# Mutating an antibody against a Burkholderia CsgH-like protein

The starting design is an antibody Fv that sits across the β-strands of a CsgH-like domain-containing protein from Burkholderia. The structures and binding changes discussed here come from a computational model, not from measurement.

Target: MVGIHDLNAYFDIAASAGGVNIVPHVQAAAPVDVSYSLRITKTGGAGSASLTRSGESRLAGGEDRPLATMRLSVDSGDICKATLVLHVNGEHAEYSVDCNPQRASN

Starting design: VH: QVQLVQSGAEVKKPGASVKVSCKASGYLFDDDSIHWVRQAPGQGLEWMGRILFDDGYTKYAPRLQDRVTMTRDTSTSTVYMELSSLRSEDTAVYYCARYGGFGLAYWGQGTTVTVSS VL: DVVMTQSPLSLPVTLGQPASISCKSSQSLRIGKDMQALNWFQQRPGQSPRRLIYEATIRDSGVPDRFSGSGSGTDFTLKISRVEAEDVGVYYCMQAYQFPWTFGQGTRLEIK

Modelled complex:
């Protein structure tokens, strides 16, 4: 039986011209139905923004699945946080990272 | 903007089957799913099940699992719900809805199914 | 199954006055630090349901800011700060925490 503790997730965050590409990945040891929500918040001198993407998917056993790719512009002083919530059979896990490439590298 | 357009009203006799279609006018991603919800006249809402668009994998409400079948056609971005062995209590408006934000973000216009002898 | 209980079931309101609808679940709907698997829908007479609030507190696109959601765990509230004539209809909460997904009984909002 695959539960939330048999899943792992991480973010692939790459700088791009004028911004950042954010790709969450989910790994599963066995076939499992997951639902997810990805939220990216950005706050800075000009104000704040929030982007969301969500979905339902079935992962194959041994799969590393890239979920939605999110793109946004960021300035050096912006605070960017990407949060992924996974839900499986009434269980959940939360994964977060700093998604401003200038801040993450420091 | 995604719109869900459903097939037209149906009148059926007890014991028959009905198949309702739900076509997305926009793009559906691999991680999209369509849920079905019904509403008997003057009553509340009942979740019937969902289908994953990518591979057609389904989950059904236990009360209906012996009678409901959901399928999809990826080439036309269309989902189908079939309910068999119809009874008068299956008279309802049947809605399709697209998953989003741990819930149902966009709803079709509904399809009235009337079961009468 | 998760049981969703709404109150009141009938809500007559004077135009321009606030309205409040309660929804209680038989178990926690928490799916993250600040996230709940709780939706609110509005169904105007003769129409499909329309989502107002998701994750208990987030207004869906195009929903007027007079609608707000609050609560966590098992207790949730939908508020309308100033009721307008177009708000007449039935309001439902729904949990999306575990299958089968379940709805509250509905709250009929009417102008008195």
């Amino acid at each position: 039986m695959v539960g939330i503790h048999d899943l792992n997730a991480y973010f692939d965050i790459a700088a791009s011209a004028g911004g950042v590409n954010i790709v969450p990945h989910v790994q599963a040891a066995a076939p499992v139905d997951v639902s997810y929500s990805l939220r990216i918040t950005k706050t800075g001198g000009a104000g704040s923004a929030s982007l969301t993407r969500s979905g339902e998917s079935r992962l194959a056993g041994g799969e590393d699945r890239p979920l939605a790719t999110m793109r946004l512009s960021v300035d050096s002083g912006d605070i960017c946080k990407a949060t992924l919530v996974l839900h499986v059979n009434g269980e959940h896990a939360e994964y977060s990272v700093d998604c401003n490439p200038q801040r993450a590298s420091n | 903007q995604v719109q869900l357009v459903q097939s037209g009203a149906e009148v059926k006799k007890p014991g028959a089957s009905v198949k309702v279609s739900c076509k997305a006018s926009g793009y559906l991603f691999d991680d999209d799913s369509i849920h079905w919800v019904r509403q008997a006249p003057g009553q509340g809402l009942e979740w019937m099940g969902r289908i994953l668009f990518d591979d057609g994998y389904t989950k059904y409400a236990p009360r209906l699992q012996d009678r409901v079948t959901m399928t999809r056609d990826t080439s036309t971005s269309t989902v189908y719900m079939e309910l068999s062995s119809l009874r008068s209590e299956d008279t309802a408006v049947y809605y399709c809805a697209r998953y989003g934000g741990f819930g149902l973000a966009y709803w079709g216009q509904g399809t009235t199914v009337t079961v009468s002898s | 199954d998760v049981v969703m209980t709404q109150s009141p079931l009938s809500l007559p309101v004077t135009l321009g006055q606030p309205a409040s609808i309660s929804c209680k679940s038989s178990q926690s709907l928490r799916i993250g630090k600040d996230m709940q698997a709780l939706n609110w829908f509005q169904q105007r007479p003769g129409q499909s349901p329309r989502r107002l609030i998701y994750e208990a507190t987030i207004r869906d696109s195009g929903v007027p800011d007079r609608f707000s959601g609050s609560g966590s765990g098992t207790d949730f509230t939908l508020k309308i700060s100033r009721v307008e004539a177009e708000d007449v209809g039935v309001y439902y909460c729904m949990q999306a925490y575990q299958f089968p997904w379940t709805f509250g009984q509905g709250t009929r909002l009417e102008i008195k």

Binder residues are marked HC (heavy chain) or LC (light chain), and unmarked residues belong to the target. Numbering runs sequentially along each chain.

HC D31, HC S33, HC H35 and HC R50 surround the target's E56 with polar contacts. HC Y99 lies along S54, G55 and E56, while HC F102 covers S35, Y36, S37, V85 and H87. The light chain reaches R39 and the stretch from V85 to E94. Each step mutates the parent sequence, meaning the best design so far.

## Step 1: HC F29Y/Y57W/Y99H and LC I31W

Q: HC F29 grazes R53, HC Y57 rests on D33 and R58, HC Y99 covers S54 to E56, and LC I31 brushes V85, H87 and H92. Could these mutations boost binding?

A: No, predicted binding falls sharply, and the model cannot place the binder reliably. Histidine may cover the strand poorly, or the tryptophans may crowd it, but no single mutation can be blamed.

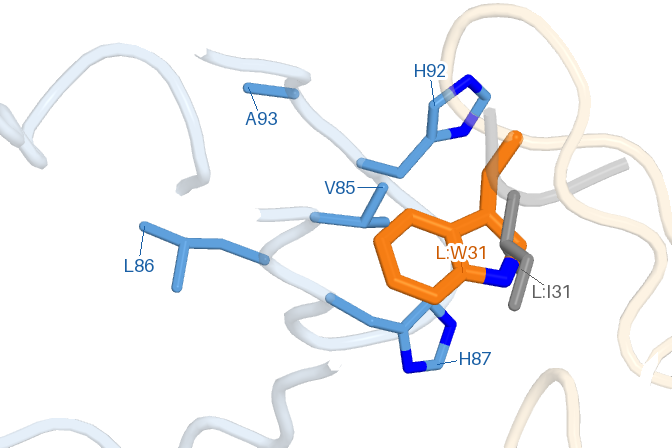
LC I31W is overlaid on the parent's pose near V85, H87 and H92, with the old side chain gray, the new one orange and the target blue. The close-ups each come from a single predicted structure, whose polar contacts are dashed; only those that persist from model to model count as bonds in the text.

## Step 2: HC L52R and LC M35V

Q: HC L52 lies against E56, S57 and R58, and LC M35 against V85. Do arginine and valine strengthen or weaken the complex?

A: They greatly weaken the modelled complex, leaving no dependable pose. Arginine might be repelled by R58, and the shorter valine might not reach V85.

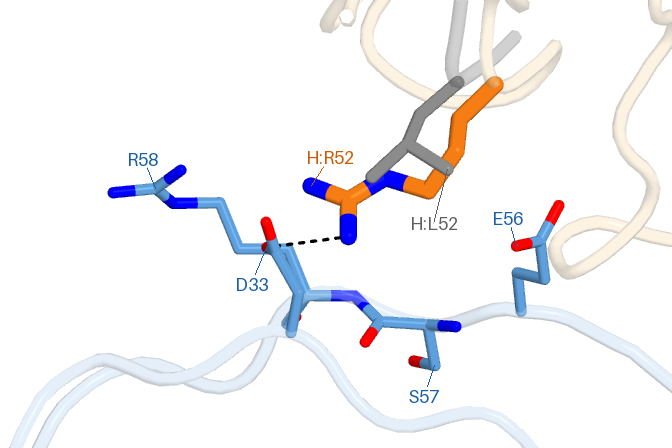
HC L52R is shown beside D33, E56, S57 and R58.

## Step 3: HC R50L/Y99W

Q: HC R50 forms salt bridges with D33 and E56, and HC Y99 lies over G55 and its neighbours. Does HC R50L/Y99W make the association less stable?

A: Yes, it is predicted to be far less stable, with no trustworthy arrangement. Leucine cannot pair with acidic residues, and tryptophan may be too bulky here.

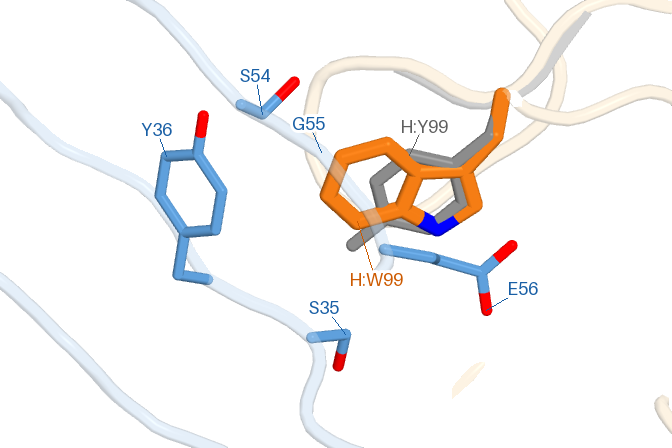
HC Y99W is overlaid on the parent's pose near Y36, S54, G55 and E56.

## Step 4: HC S33T/Y99W

Q: HC S33 hydrogen-bonds to E56, which HC Y99 also touches. Could HC S33T/Y99W boost binding?

A: No, computed binding drops steeply and the placement is uncertain. Sharing HC Y99W with the previous step casts suspicion on tryptophan, though threonine's extra methyl could also crowd E56.

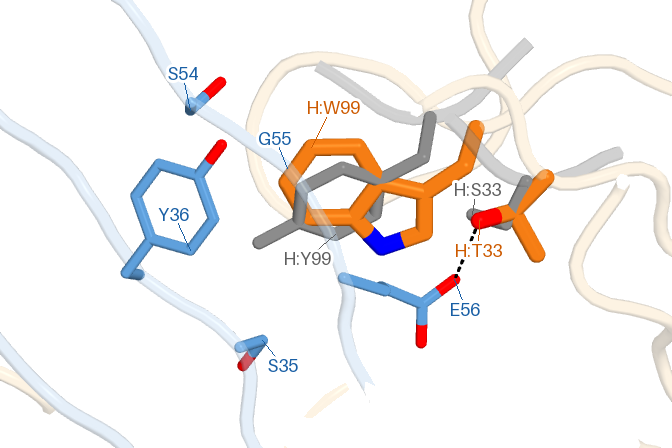
HC S33T/Y99W appears with S35, Y36 and S54 to E56.

## Step 5: HC S33R/R50Y

Q: HC S33 and HC R50 both hold E56, and the latter also pairs with D33. Does HC S33R/R50Y strengthen or weaken the complex?

A: It severely weakens the predicted complex, and no clear pose emerges. An arginine in serine's small space probably cannot reproduce the original salt bridges.

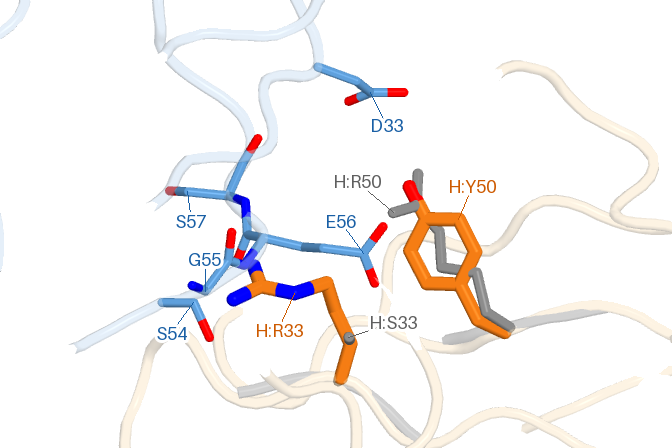
HC S33R/R50Y is overlaid on the parent's pose near D33 and E56.

## Step 6: LC Y97H/F99M

Q: LC Y97 touches and hydrogen-bonds to H87 and G90, while LC F99 skims E56. Does LC Y97H/F99M make the association less stable?

A: No, the modelled association becomes more stable, and this is now the parent sequence. LC H97 keeps the backbone bond to H87 and still touches G90 without bonding to it, while LC M99 only skims E56. These contacts do not explain the gain.

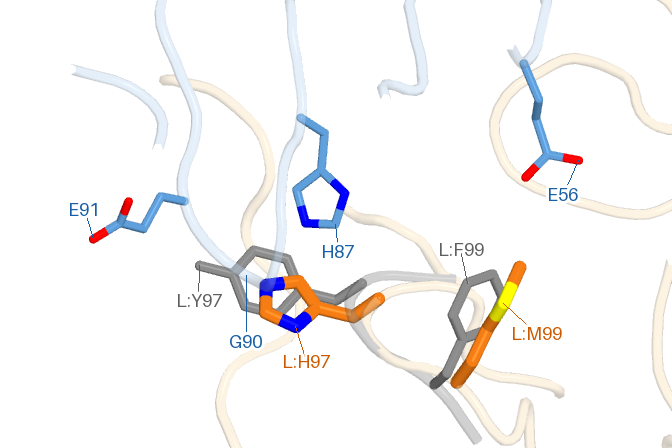
LC Y97H/F99M is shown with E56, H87, G90 and E91.

## Step 7: HC F29Y/Y99R/G100Y/G101E

Q: HC F29 grazes R53. HC Y99 lies along S54 to E56, HC G100 brushes S54, and the backbone of HC G101 bonds to it. Could replacing all four boost binding?

A: No, binding is expected to be much weaker, with no reliable pose. The glycines may let this loop approach the strand in a shape that larger residues prevent.

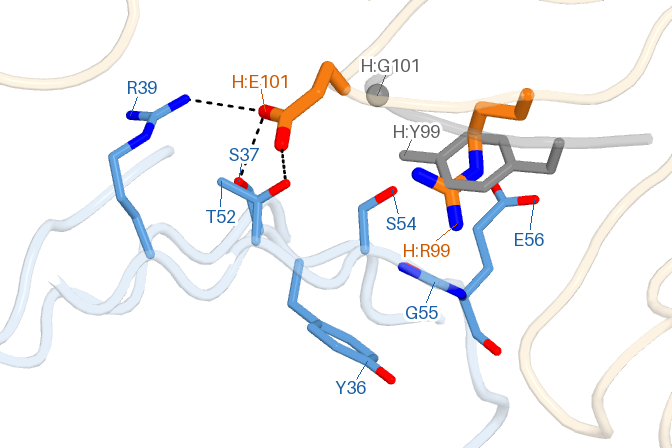
HC Y99R/G101E appears among Y36, R39, S54 and E56.

## Step 8: LC G32N/Q36D

Q: LC G32 just reaches H92, and LC Q36 has no lasting target contact. Does LC G32N/Q36D strengthen or weaken the complex?

A: It strengthens the predicted complex, and both mutations enter the parent sequence. LC N32 rests on H92 and hydrogen-bonds to E94. LC I31 gains a backbone bond to H92, while LC H97 loses its bond to H87. The new amide plausibly helps, though an indirect effect of LC D36 is also possible.

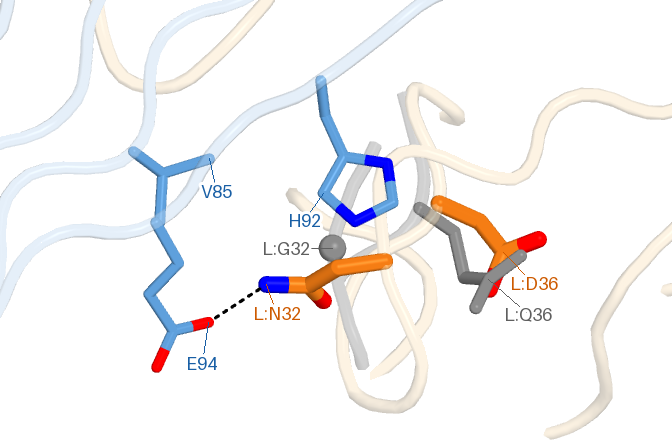
LC G32N/Q36D is shown with V85, H92 and E94.

## Step 9: HC F29H/H35R/F102L and LC M99L

Q: HC F29 now leans on R53, HC H35 bonds to E56, HC F102 spans S35 to S37 and H87, and LC M99 skims E56. Do these mutations make the association less stable?

A: Yes, computed stability falls a long way. HC R35 gains a salt bridge to E56, but HC L102 keeps only H87, HC H29 hardly meets R53, and LC L99 loses touch. The new charge pair apparently cannot offset the lost packing.

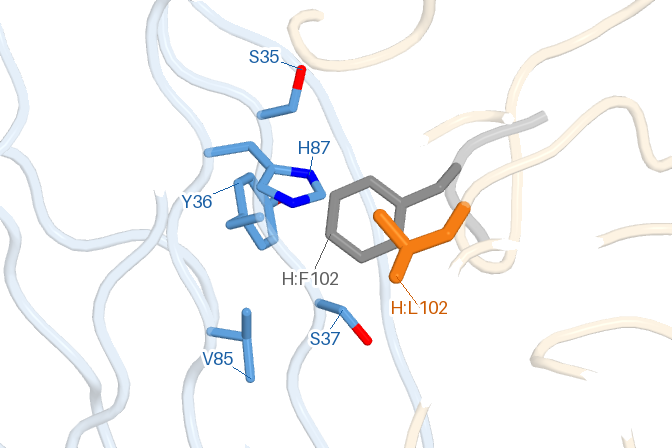
HC F102L appears with S35, Y36, S37, V85 and H87.

## Step 10: HC D32T/H35D/G100A and LC I31V

Q: HC D32 grazes R53, HC H35 bonds to E56, and HC G100 brushes S54. LC I31 touches H87 and bonds to H92. Could these mutations boost binding?

A: No, predicted binding is far poorer, and the binder sits differently. HC T32 and HC D35 make no lasting contact, HC A100 grazes G62, and LC V31 meets N8. Putting an aspartate beside E56 may help drive the move through repulsion.

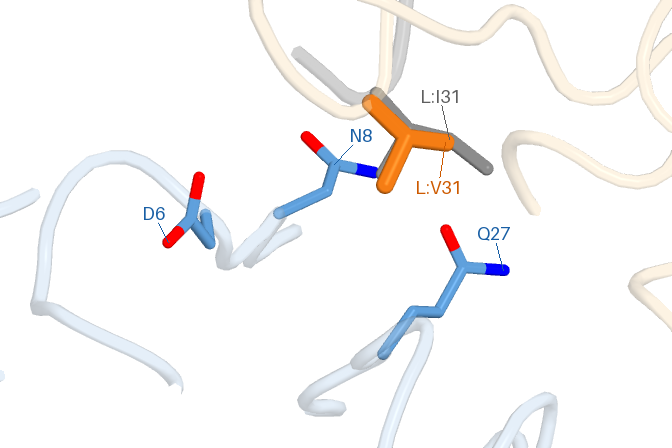
LC I31V is shown near D6, N8 and Q27, with the parent overlaid on the variant's pose.

## Step 11: HC D31I/D32L/Y57L and LC N32Q

Q: HC D31 bonds to Y36, R53 and the E56 backbone, and HC D32 grazes R53. HC Y57 rests on D33 and R58, and LC N32 engages H92 and E94. Do these mutations strengthen or weaken the complex?

A: They weaken it greatly in the model, which finds no convincing pose. Isoleucine cannot make the side-chain hydrogen bond or salt bridge of HC D31, one plausible cause among several.

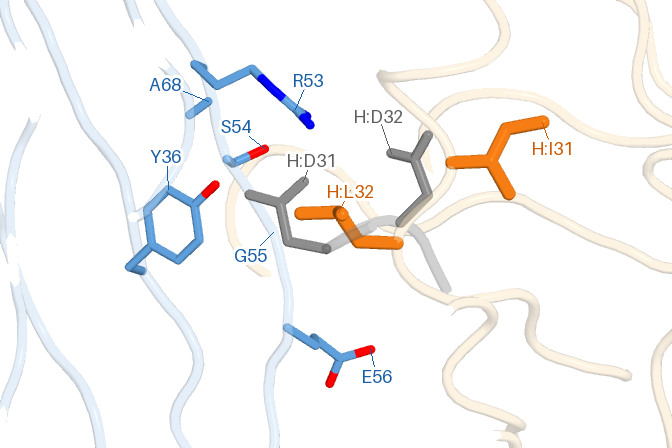
HC D31I/D32L is overlaid on the parent's pose near Y36, R53 and E56.

## Step 12: HC F29Y/D54W and LC N32Y/H97S

Q: HC F29 leans on R53, HC D54 pairs with R65, LC N32 engages H92 and E94, and LC H97 touches G90. Do these mutations make the association less stable?

A: Yes, it is predicted to be much less stable. LC Y32 adds contact with V85, and HC D55 takes over R65 as HC W54 disengages. However, HC Y29 and LC S97 make only glancing contacts, HC Y57 leaves D33, and HC F102 leaves H87. Scattered losses seem to outweigh the local gain.

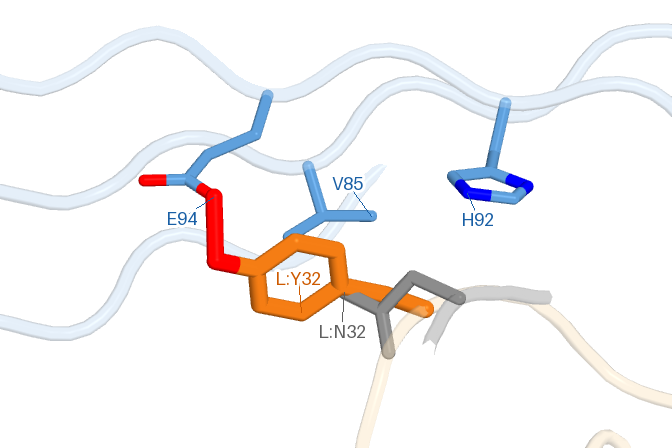
LC N32Y appears beside V85, H92 and E94.

## Step 13: HC D54E/D55S and LC N32G/M99Y

Q: HC D54 pairs with R65, HC D55 grazes R58, LC N32 engages H92 and E94, and LC M99 skims E56. Could these mutations, which restore LC G32, boost binding?

A: Yes, predicted binding rises greatly, and this becomes the parent sequence. LC Y99 hydrogen-bonds to E56, HC Y99 bonds to the Y36 backbone, HC L52 reaches D33, and HC F102 regains V85.

The salt bridge to R65 disappears, as do those from HC R50 to E56 and HC K59 to D33, and LC G32 merely brushes E94. The new tyrosine's hydroxyl may help seat the binder, but its effect is not isolated.

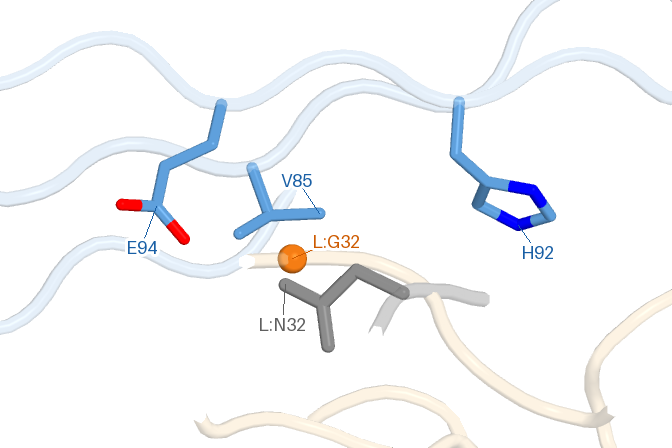
LC N32G is shown beside V85, H92 and E94.

## Step 14: HC D32N and LC Y99A

Q: HC D32 now grazes E56, to which LC Y99 bonds. Do asparagine and alanine strengthen or weaken the complex?

A: They sharply weaken the modelled complex. HC N32 still grazes E56, but LC A99 loses contact, and the bond from HC Y99 to Y36 goes too. New contacts from HC D31 to S57 and R65 do not compensate. This points to LC Y99 as important, although losing the charge of HC D32 may contribute.

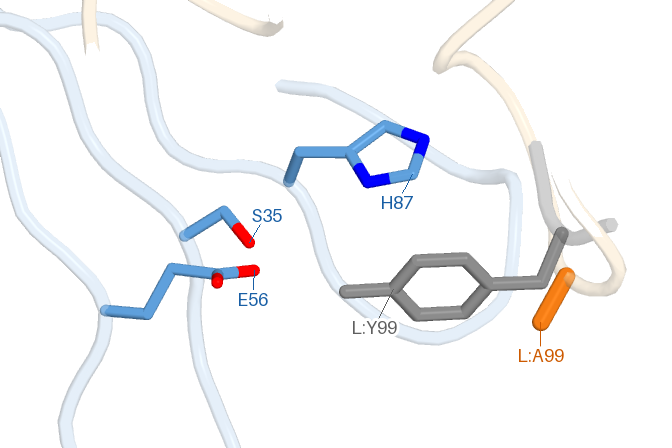
LC Y99A appears with S35, E56 and H87.

## Step 15: HC D30R and LC M35L

Q: HC D30 lightly touches E56, and LC M35 rests on V85. Do arginine and leucine make the association less stable?

A: Yes, predicted stability declines, so the parent sequence stays. HC R30 bonds to the backbones of P66 and L67 but lies against the positively charged R65. LC L35 keeps V85, while HC F102 loses H92 and LC I31 loses V85. Repulsion and looser packing may outweigh the new bonds.

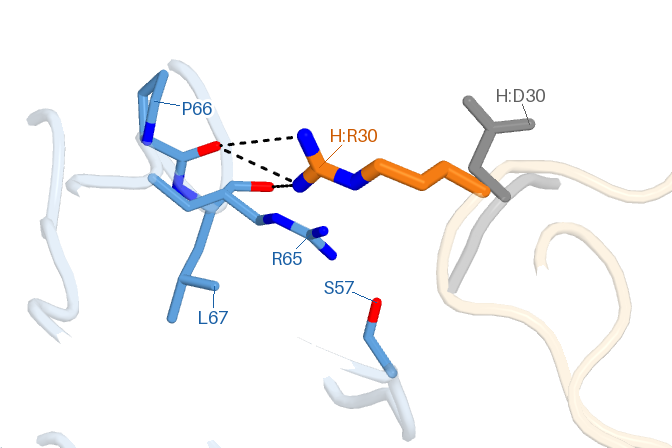
HC D30R is shown with S57, R65, P66 and L67.

## The resulting design and what the target favors

The best design comes from step 13 and is predicted to bind far better than the start. It carries HC D54E/D55S and LC Q36D/Y97H/F99Y.

Final design: VH: QVQLVQSGAEVKKPGASVKVSCKASGYLFDDDSIHWVRQAPGQGLEWMGRILFESGYTKYAPRLQDRVTMTRDTSTSTVYMELSSLRSEDTAVYYCARYGGFGLAYWGQGTTVTVSS VL: DVVMTQSPLSLPVTLGQPASISCKSSQSLRIGKDMDALNWFQQRPGQSPRRLIYEATIRDSGVPDRFSGSGSGTDFTLKISRVEAEDVGVYYCMQAHQYPWTFGQGTRLEIK

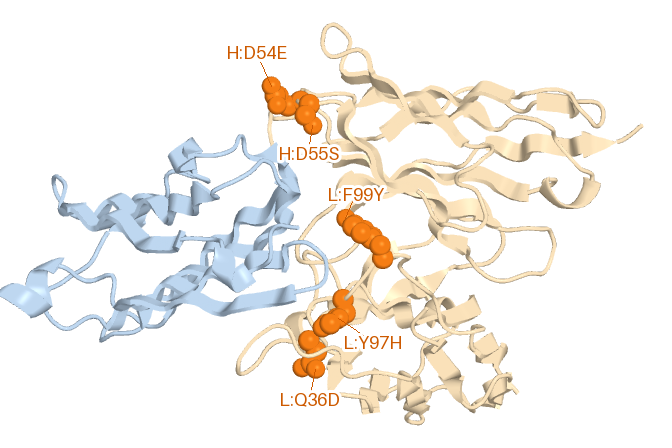
The whole final complex shows the target in pale blue and the binder in pale orange, with side chains that differ from the start as orange spheres.

Because mutations come in groups, lessons about single positions are inferences. The predictions favor surrounding E56 with hydrogen-bond donors: a small HC S33, HC H35 and a tyrosine at LC 99. They favor aromatic rings against the strands at HC Y99 and HC F102, with glycines between them, and nonpolar side chains at HC L52, LC I31 and LC M35. Complementary charges complete the site, pairing HC D31 with R53, HC R50 with D33, and LC E55 with R39.

The predictions argue against replacing HC Y99, shrinking HC F102 or LC Y99, and placing like charges beside E56 or R65. They favor keeping the packing and hydrogen bonds around E56 intact over adding any single salt bridge.